The target is an SH3b domain-containing protein from Cyanobacteriota.

Target sequence: MKPRRFSIPILLATIAASFLFSESSAAQSCNYYAGRAVGGQTINIDTCSISRASYRSVDFVYYLGSDRIESQANCEDRVWTTFPERAVYSPQSVATMKMLNYVCNFDTRPSSRTDSAFVFDPPSNVRVSPNGNILCVVRSPQNIDLYGANGEWYYTDVCGSMGLIHSSQLRF

Starting nanobody, numbered sequentially along the chain: QLQLVESGGGLVQAGGSLRLSCTASGSADYMGWFRQGPGKEREFVAYIVLNSGITYYADSVKGRFTISRDNAKNTLYLQMNSLKSEDTAVYYCAAVSNRLIPGRVWGKGTRVTVSS

Computed backbone of the complex, before any changes:
């Protein structure tokens, strides 16, 4: 199998004039710093590696210091498995809790919405999975963007990351 | 606390064999080998799940390298056969232990040079 297509090169180190980078630099950073592990090593997530494997599982790569670790999160059980060894971890520090929260709430939707709908009778729960834990609550009537459906549940990014809202809460 | 000490590296001719050893100063759940060739990133070679004995190998070494252990000596071995010039690298022992640190504990490495 071929290399992951997560290799996005940092292309633009050629210009010495730093003032051209004040805002418009084509930052292709694929990094989220989560903090330091118990042992003092930095934890950095390759945000370009994050890919949803199922509604509960997310593939991702993190770096413990310089050590590149391929992993899959189980966002329902709040653990992740590392490869190739298949060790299973639970968060033991603020940094590992932040890593898991970030990866599990990361927006992996396509770049465009497929529909929109009106949340007509809040409070309306947005969940991490069908009938699962609450990701956030929509507390005011508003239009939201939709990114496809899973049965009677619609994908939406109203919480800042991809979640699911039941169609009973929506008016099209 | 877990410390890993590699040994057995050296100079060997292509087609030859070499056995690496790694002695652990404590218990681990998983142990294995990684390597870093000149100008390359560190890459996975092989691992073993210590309680079950299940092994896994990188495609580049399957059929040529064998990972094994001696529980009595708390020692991991890598038998390397049919060595090629591309096997030239520093070989690192790695272990997963206690799970407080979400990654591997590393040895200092042992150098293997395969001459043509």
């Amino acid at each position: 199998m071929k290399p992951r297509r997560f290799s996005i090169p940092i292309l633009l180190a050629t210009i010495a004039a730093s003032f051209l980078f004040s805002e418009s630099s084509a930052a292709q950073s694929c990094n989220y710093y989560a903090g330091r592990a118990v042992g003092g090593q930095t934890i950095n997530i390759d945000t370009c590696s994050i890919s949803r494997a199922s509604y509960r599982s997310v593939d991702f790569v993190y770096y413990l210091g310089s050590d590149r670790i391929e992993s899959q999160a189980n966002c329902e059980d709040r653990v992740w498995t590392t490869f190739p060894e298949r060790a299973v971890y639970s968060p033991q520090s603020v940094a590992t809790m932040k890593m898991l929260n970030y990866v599990c709430n990361f927006d992996t939707r396509p770049s465009s919405r497929t529909d929109s709908a009106f949340v007509f009778d809040p409070p309306s729960n947005v969940r991490v999975s069908p009938n699962g834990n609450i990701l956030c609550v929509v507390r005011s009537p508003q239009n939201i963007d939709l990114y496809g459906a899973n049965g009677e549940w619609y994908y939406t990014d109203v919480c800042g990351s991809m979640g699911l809202i039941h169609s009973s809460q929506l008016r099209f | 606390q877990l410390q890993l000490v590699e040994s057995g590296g050296g100079l060997v001719q292509a087609g030859g064999s070499l056995r690496l050893s790694c002695t652990a100063s404590g218990s681990a759940d998983y142990m294995g080998w990684f390597r870093q060739g000149p100008g390359k990133e560190r890459e996975f070679v092989a691992y073993i799940v210590l309680n079950s004995g299940i092994t896994y190998y990188a495609d580049s070494v399957k059929g040529r390298f064998t990972i094994s252990r001696d529980n009595a000596k708390n020692t991991l071995y890598l038998q390397m056969n049919s060595l090629k010039s591309e096997d030239t690298a520093v070989y690192y022992c790695a272990a997963v232990s206690n799970r407080l640190i979400p990654g591997r504990v590393w040895g200092k490495g042992t150098r293997v040079t395969v001459s043509s």

Nothing here was measured in the lab; both the structures and the binding effects are computational predictions.

The first mutant made two changes to the nanobody, I54T/I101S. I54 had no lasting contact with the target, while I101 rested against target G39. For binding, the pair was predicted to be very harmful. No reliable bound arrangement emerged, perhaps because serine offers little of isoleucine's nonpolar surface. The starting design remained the template, the best design so far and the basis for the next mutant.

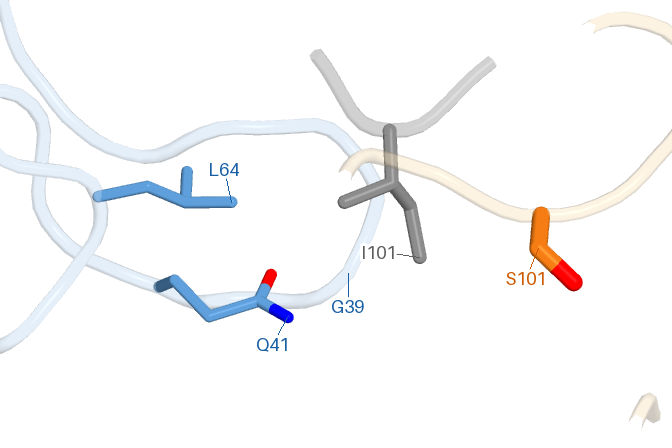
I101S overlaid on the template's pose near target G39, Q41 and L64, with the old side chain gray, the new one orange and target residues blue. The close-ups each come from a single predicted structure, whose polar contacts are dashed; a bond that most other predictions lack is treated as absent in the text.

Y47R/G103K replaced a tyrosine that lay against target P84 and E85 and hydrogen-bonded to R86 and the P84 backbone, along with a glycine whose backbone bonded to target Y89. In predicted binding, this mutant was severely impaired. It could not be placed with confidence, and two long, positive side chains may have been hard to accommodate.

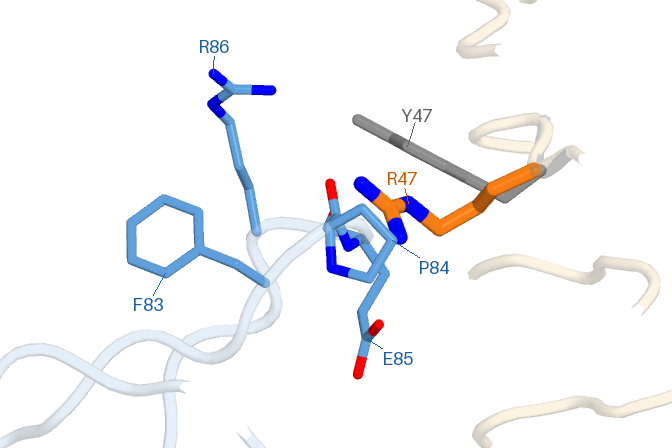
Y47R overlaid on the template's pose beside target F83, P84, E85 and R86.

S97N/I101S changed a serine with no regular partner and the isoleucine next to target G39. The computed complex was likely far looser than the template's, with no clear binding mode. Sharing I101S with the first mutant made that change the suspect, though it was never tested alone.

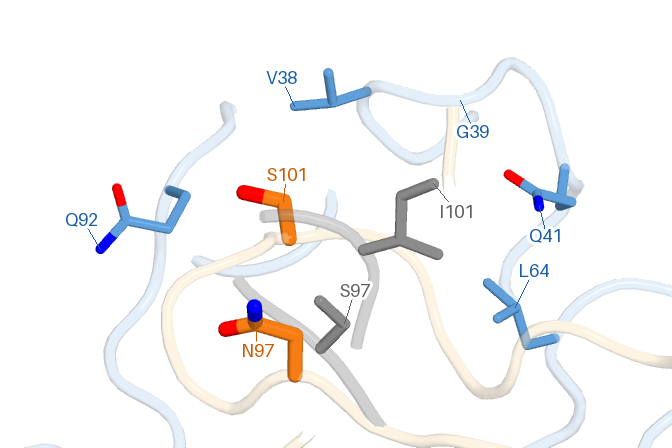
S97N and I101S overlaid on the template's pose, with target V38, G39, Q41, L64 and Q92.

Y47N/S97N paired the same serine change with replacement of the tyrosine lying along target P84, E85 and R86. The modeled complex suggested tighter binding, and this mutant became the template. N47 sat against target E85 and hydrogen-bonded to its backbone, while N97 found no steady partner.

Elsewhere, binder Y30 and N98 gained hydrogen bonds to the target's V88 backbone, and N98 met target Y89. Binder R99 lost its own bond to V88, and L100 left target Q92. The gain may have come from this rearrangement, but neither change can be credited alone.

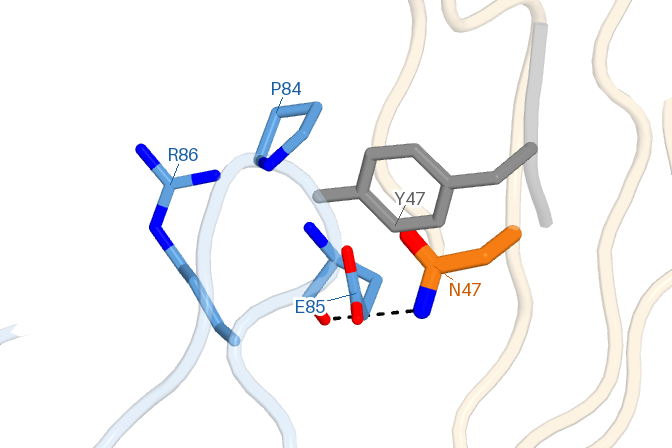
Y47N beside target P84, E85 and R86.

N47H/P102W altered the asparagine at target E85 and a proline that nestled among target A37, L64, W80 and T96, its backbone bonded to target Y62. With these changes, predicted binding went down sharply. No dependable pose was found, plausibly because tryptophan is too bulky for a pocket that fits proline's compact ring.

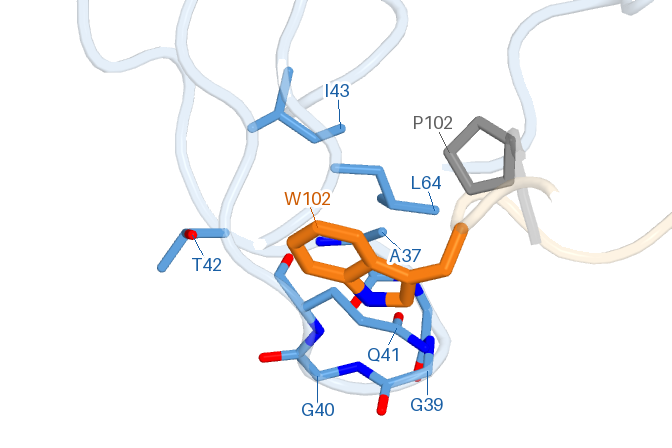
P102W overlaid on the template's pose, with target A37 through I43 and L64.

Y30L/P102M replaced that pocket proline and a tyrosine that touched target R86 and A87 and bonded to the V88 backbone. The combination was computed to be highly detrimental to binding, leaving the nanobody's position uncertain. Methionine is nonpolar, but it probably could not reproduce proline's shape or its restraint on the loop.

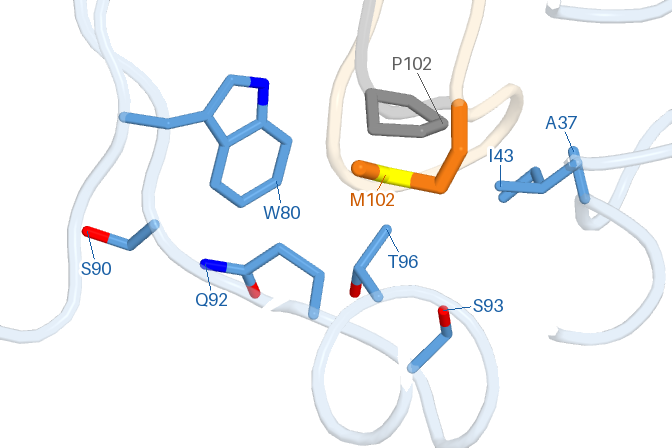
P102M among target A37, I43, W80, S90, Q92, S93 and T96.

In V96M/G103L, the original valine contacted target A87 and Y89, and the glycine only grazed target Y62, L64, I69 and Y89. Binding-wise, the mutant was predicted to be much weaker. It had no convincing pose. Both changes added bulk near target Y89, which may have kept the loop from settling against the surface.

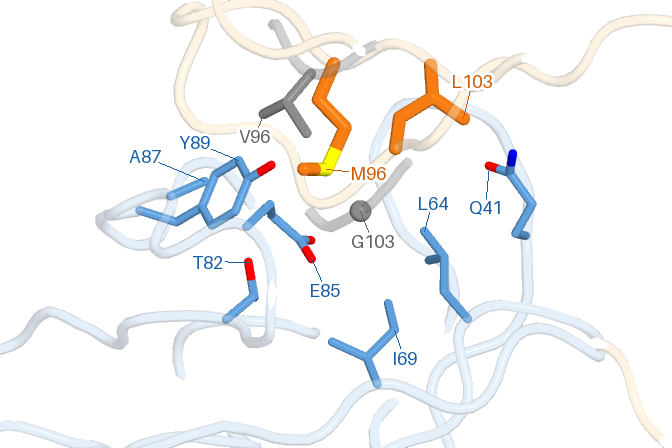
V96M and G103L with target Q41, L64, I69, T82, E85, A87 and Y89.

L100M/R104K swapped a leucine that brushed target V38 and an arginine that formed salt bridges with target D67 and E85 and a hydrogen bond to the F83 backbone. The predicted complex was likely much looser than the template's, and its geometry was unresolved. Lysine keeps the charge but lacks arginine's broad, flat head, which may be needed to reach these partners together.

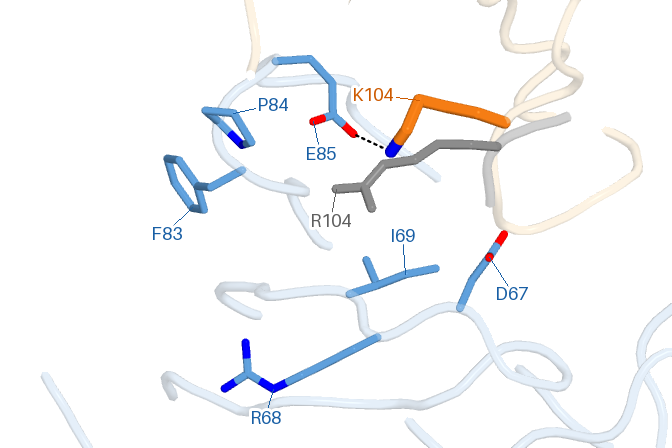
R104K with target D67, R68, I69, F83, P84 and E85.

Y30L/G103F removed the tyrosine along target R86, A87 and V88 and put a ring on the glycine near target L64 and Y89. Modeling suggested that this greatly loosened binding. There was no trustworthy pose to inspect, but crowding by the phenylalanine was a reasonable explanation.

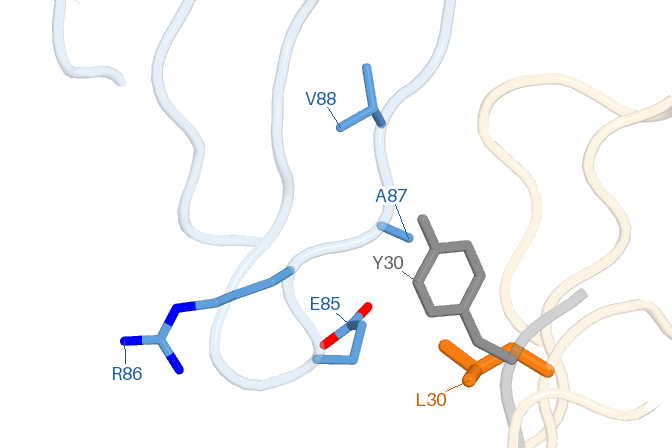
Y30L beside target E85, R86, A87 and V88.

Y56H/I101V changed a tyrosine resting on target R86 and an isoleucine that now lightly touched target G39, Q41, L64 and Y89. Predicted binding went down, and the template was kept. H56 still met R86, but V101 no longer reached G39, and binder Y30 lost its bond to the target's V88 backbone. The two smaller side chains may have supported the interface less well.

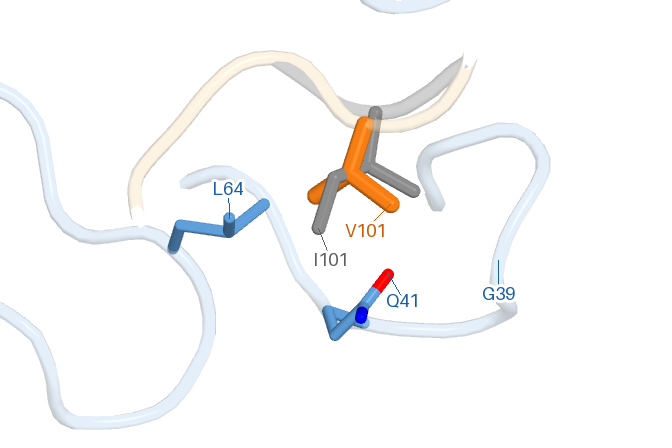
I101V near target G39, Q41 and L64.

Y30W/R104M enlarged the aromatic residue beside target R86 and A87 and replaced the arginine bridging target D67 and E85. The predicted effect on binding was very damaging, and no credible bound structure resulted. Methionine cannot form salt bridges, a likely cause, although the tryptophan may also have contributed.

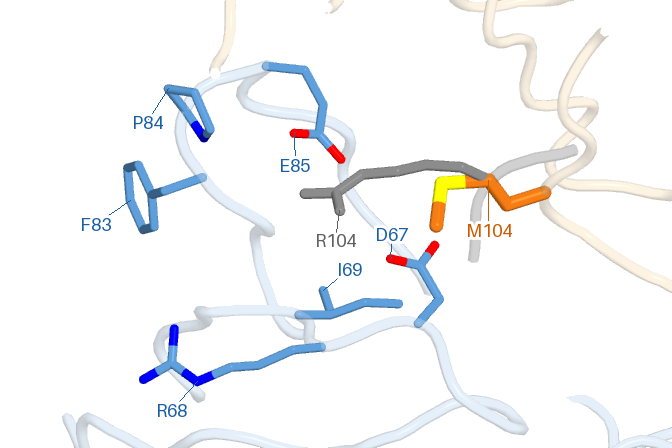
R104M overlaid on the template's pose, with target D67, R68, I69, F83, P84 and E85.

Y56D/G103Y put an acid in place of the tyrosine on target R86, and a tyrosine in place of the glycine skimming target L64, I69 and Y89. This mutant's computed binding was badly impaired, with no settled placement. Any attraction between the aspartate and R86 was perhaps outweighed by lost packing or by bulk at binder position 103.

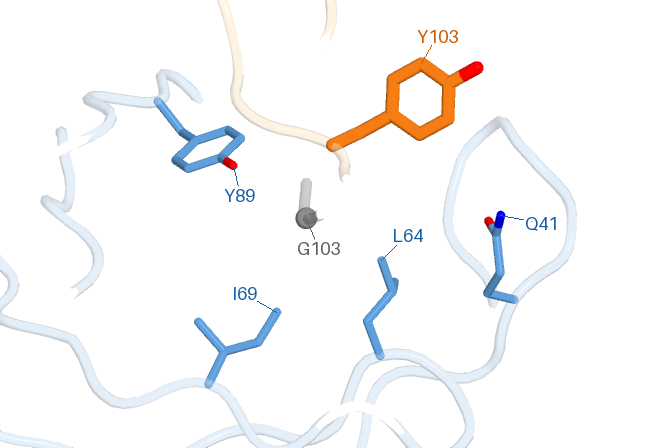
G103Y overlaid on the template's pose near target Q41, L64, I69 and Y89.

Y30L/N98M replaced two residues that hydrogen-bonded to the target's V88 backbone. Y30 also touched target R86 and A87, and N98 touched target Y89. The modeled complex was likely about as tight as the template's, so the changes were not carried forward. L30 contacted A87, M98 lay across A87, V88 and Y89, and binder N47 lost its packing against target E85. New nonpolar contact may have offset the missing hydrogen bonds. Tolerance of Y30L here also pointed toward P102M and G103F as the trouble in its earlier pairings.

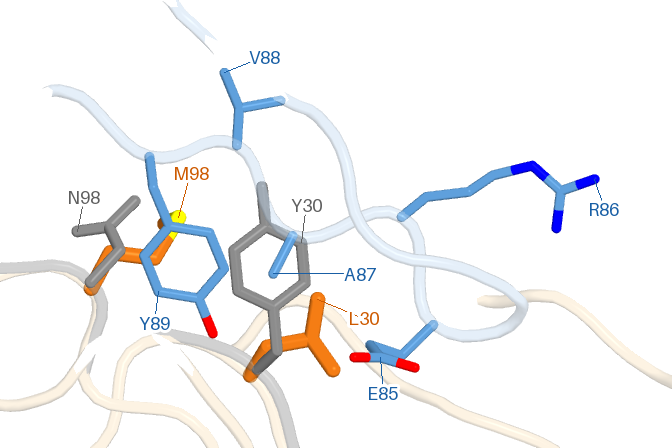
Y30L and N98M along target E85 through Y89.

N98D/G103A placed a negative charge at the asparagine contacting target V88 and Y89, and added a methyl group to the glycine near target L64 and I69. The calculation suggested far looser binding than the template's and gave no reliable pose. Even alanine may be too large there, or the loop may need glycine's backbone freedom, but the new charge could also be responsible.

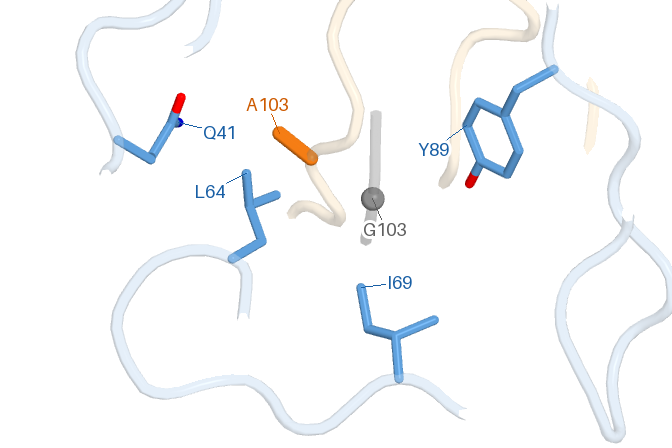
G103A overlaid on the template's pose near target Q41, L64, I69 and Y89.

N47Y/N98P exchanged the asparagines bonded to the backbones of target E85 and V88, respectively. With this pair, predicted binding went up, and the mutant became the template. Y47 rested against target E85 and P98 against target Y89, while binder V96 gained contact with E85. The asparagines' hydrogen bonds disappeared, as did the one from binder Y30 to target V88. Better packing and a loop stiffened by proline may have more than compensated, though the two changes were not separated.

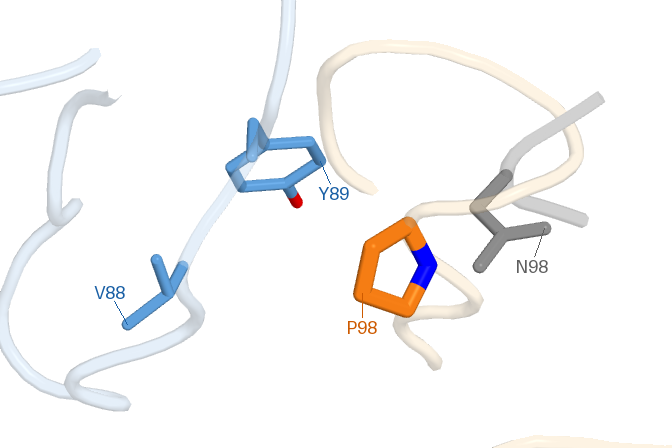
N98P beside target V88 and Y89.

Y30R/R99F replaced a tyrosine that now spanned target E85, R86 and A87 and bonded to the R86 backbone, plus an arginine at the fringe of target Q92. For binding, the changes were predicted to be strongly harmful, and they were dropped. R30 touched the same residues and bonded to the E85 backbone instead, while F99 still only grazed Q92. These contacts do not explain so large a loss, though a positive charge beside target R86 may have been unfavorable.

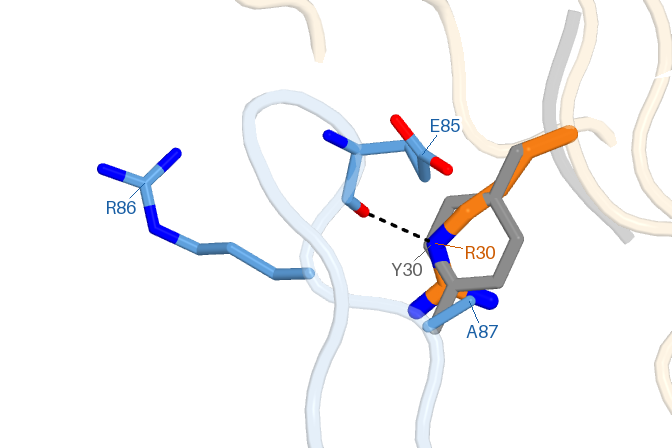
Y30R beside target E85, R86 and A87.

The best design overall was the N47Y/N98P mutant. With tyrosine back at position 47, it differed from the start only by S97N/N98P, yet it was predicted to bind far better, with a confidently modeled interface.

Final sequence: QLQLVESGGGLVQAGGSLRLSCTASGSADYMGWFRQGPGKEREFVAYIVLNSGITYYADSVKGRFTISRDNAKNTLYLQMNSLKSEDTAVYYCAAVNPRLIPGRVWGKGTRVTVSS

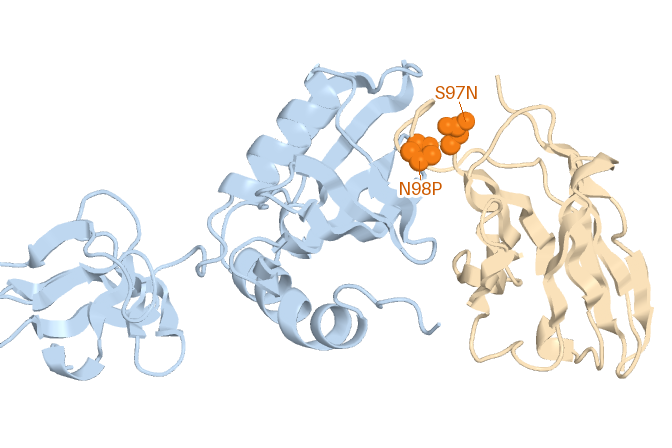
The whole final complex, with the target pale blue, the binder pale orange and the side chains that differ from the start as orange spheres.

Against this target, the predictions favored a binder with compact P102 in the pocket formed by target A37, L64, W80 and T96, flanked by nonpolar I101 on target L64 and by glycine at 103. They favored arginine at 104 to bridge target D67 and E85, with binder W106 also bonding to D67. Along the target's P84 to A87 stretch, aromatic binder residues Y30, F34, F44 and Y47 supplied the packing, while binder V96 and P98 covered target Y89. Binder N97 was carried along without a steady contact.

Binder positions 30, 47 and 98 accepted some uncharged alternatives. The predictions disfavored mutants that shortened I101, enlarged P102, gave G103 any of the side chains tried, replaced R104 or put a charge at 30, 47 or 98. Because every mutant carried two changes, these cautions are firmest where the pattern recurred with different partners, above all at G103.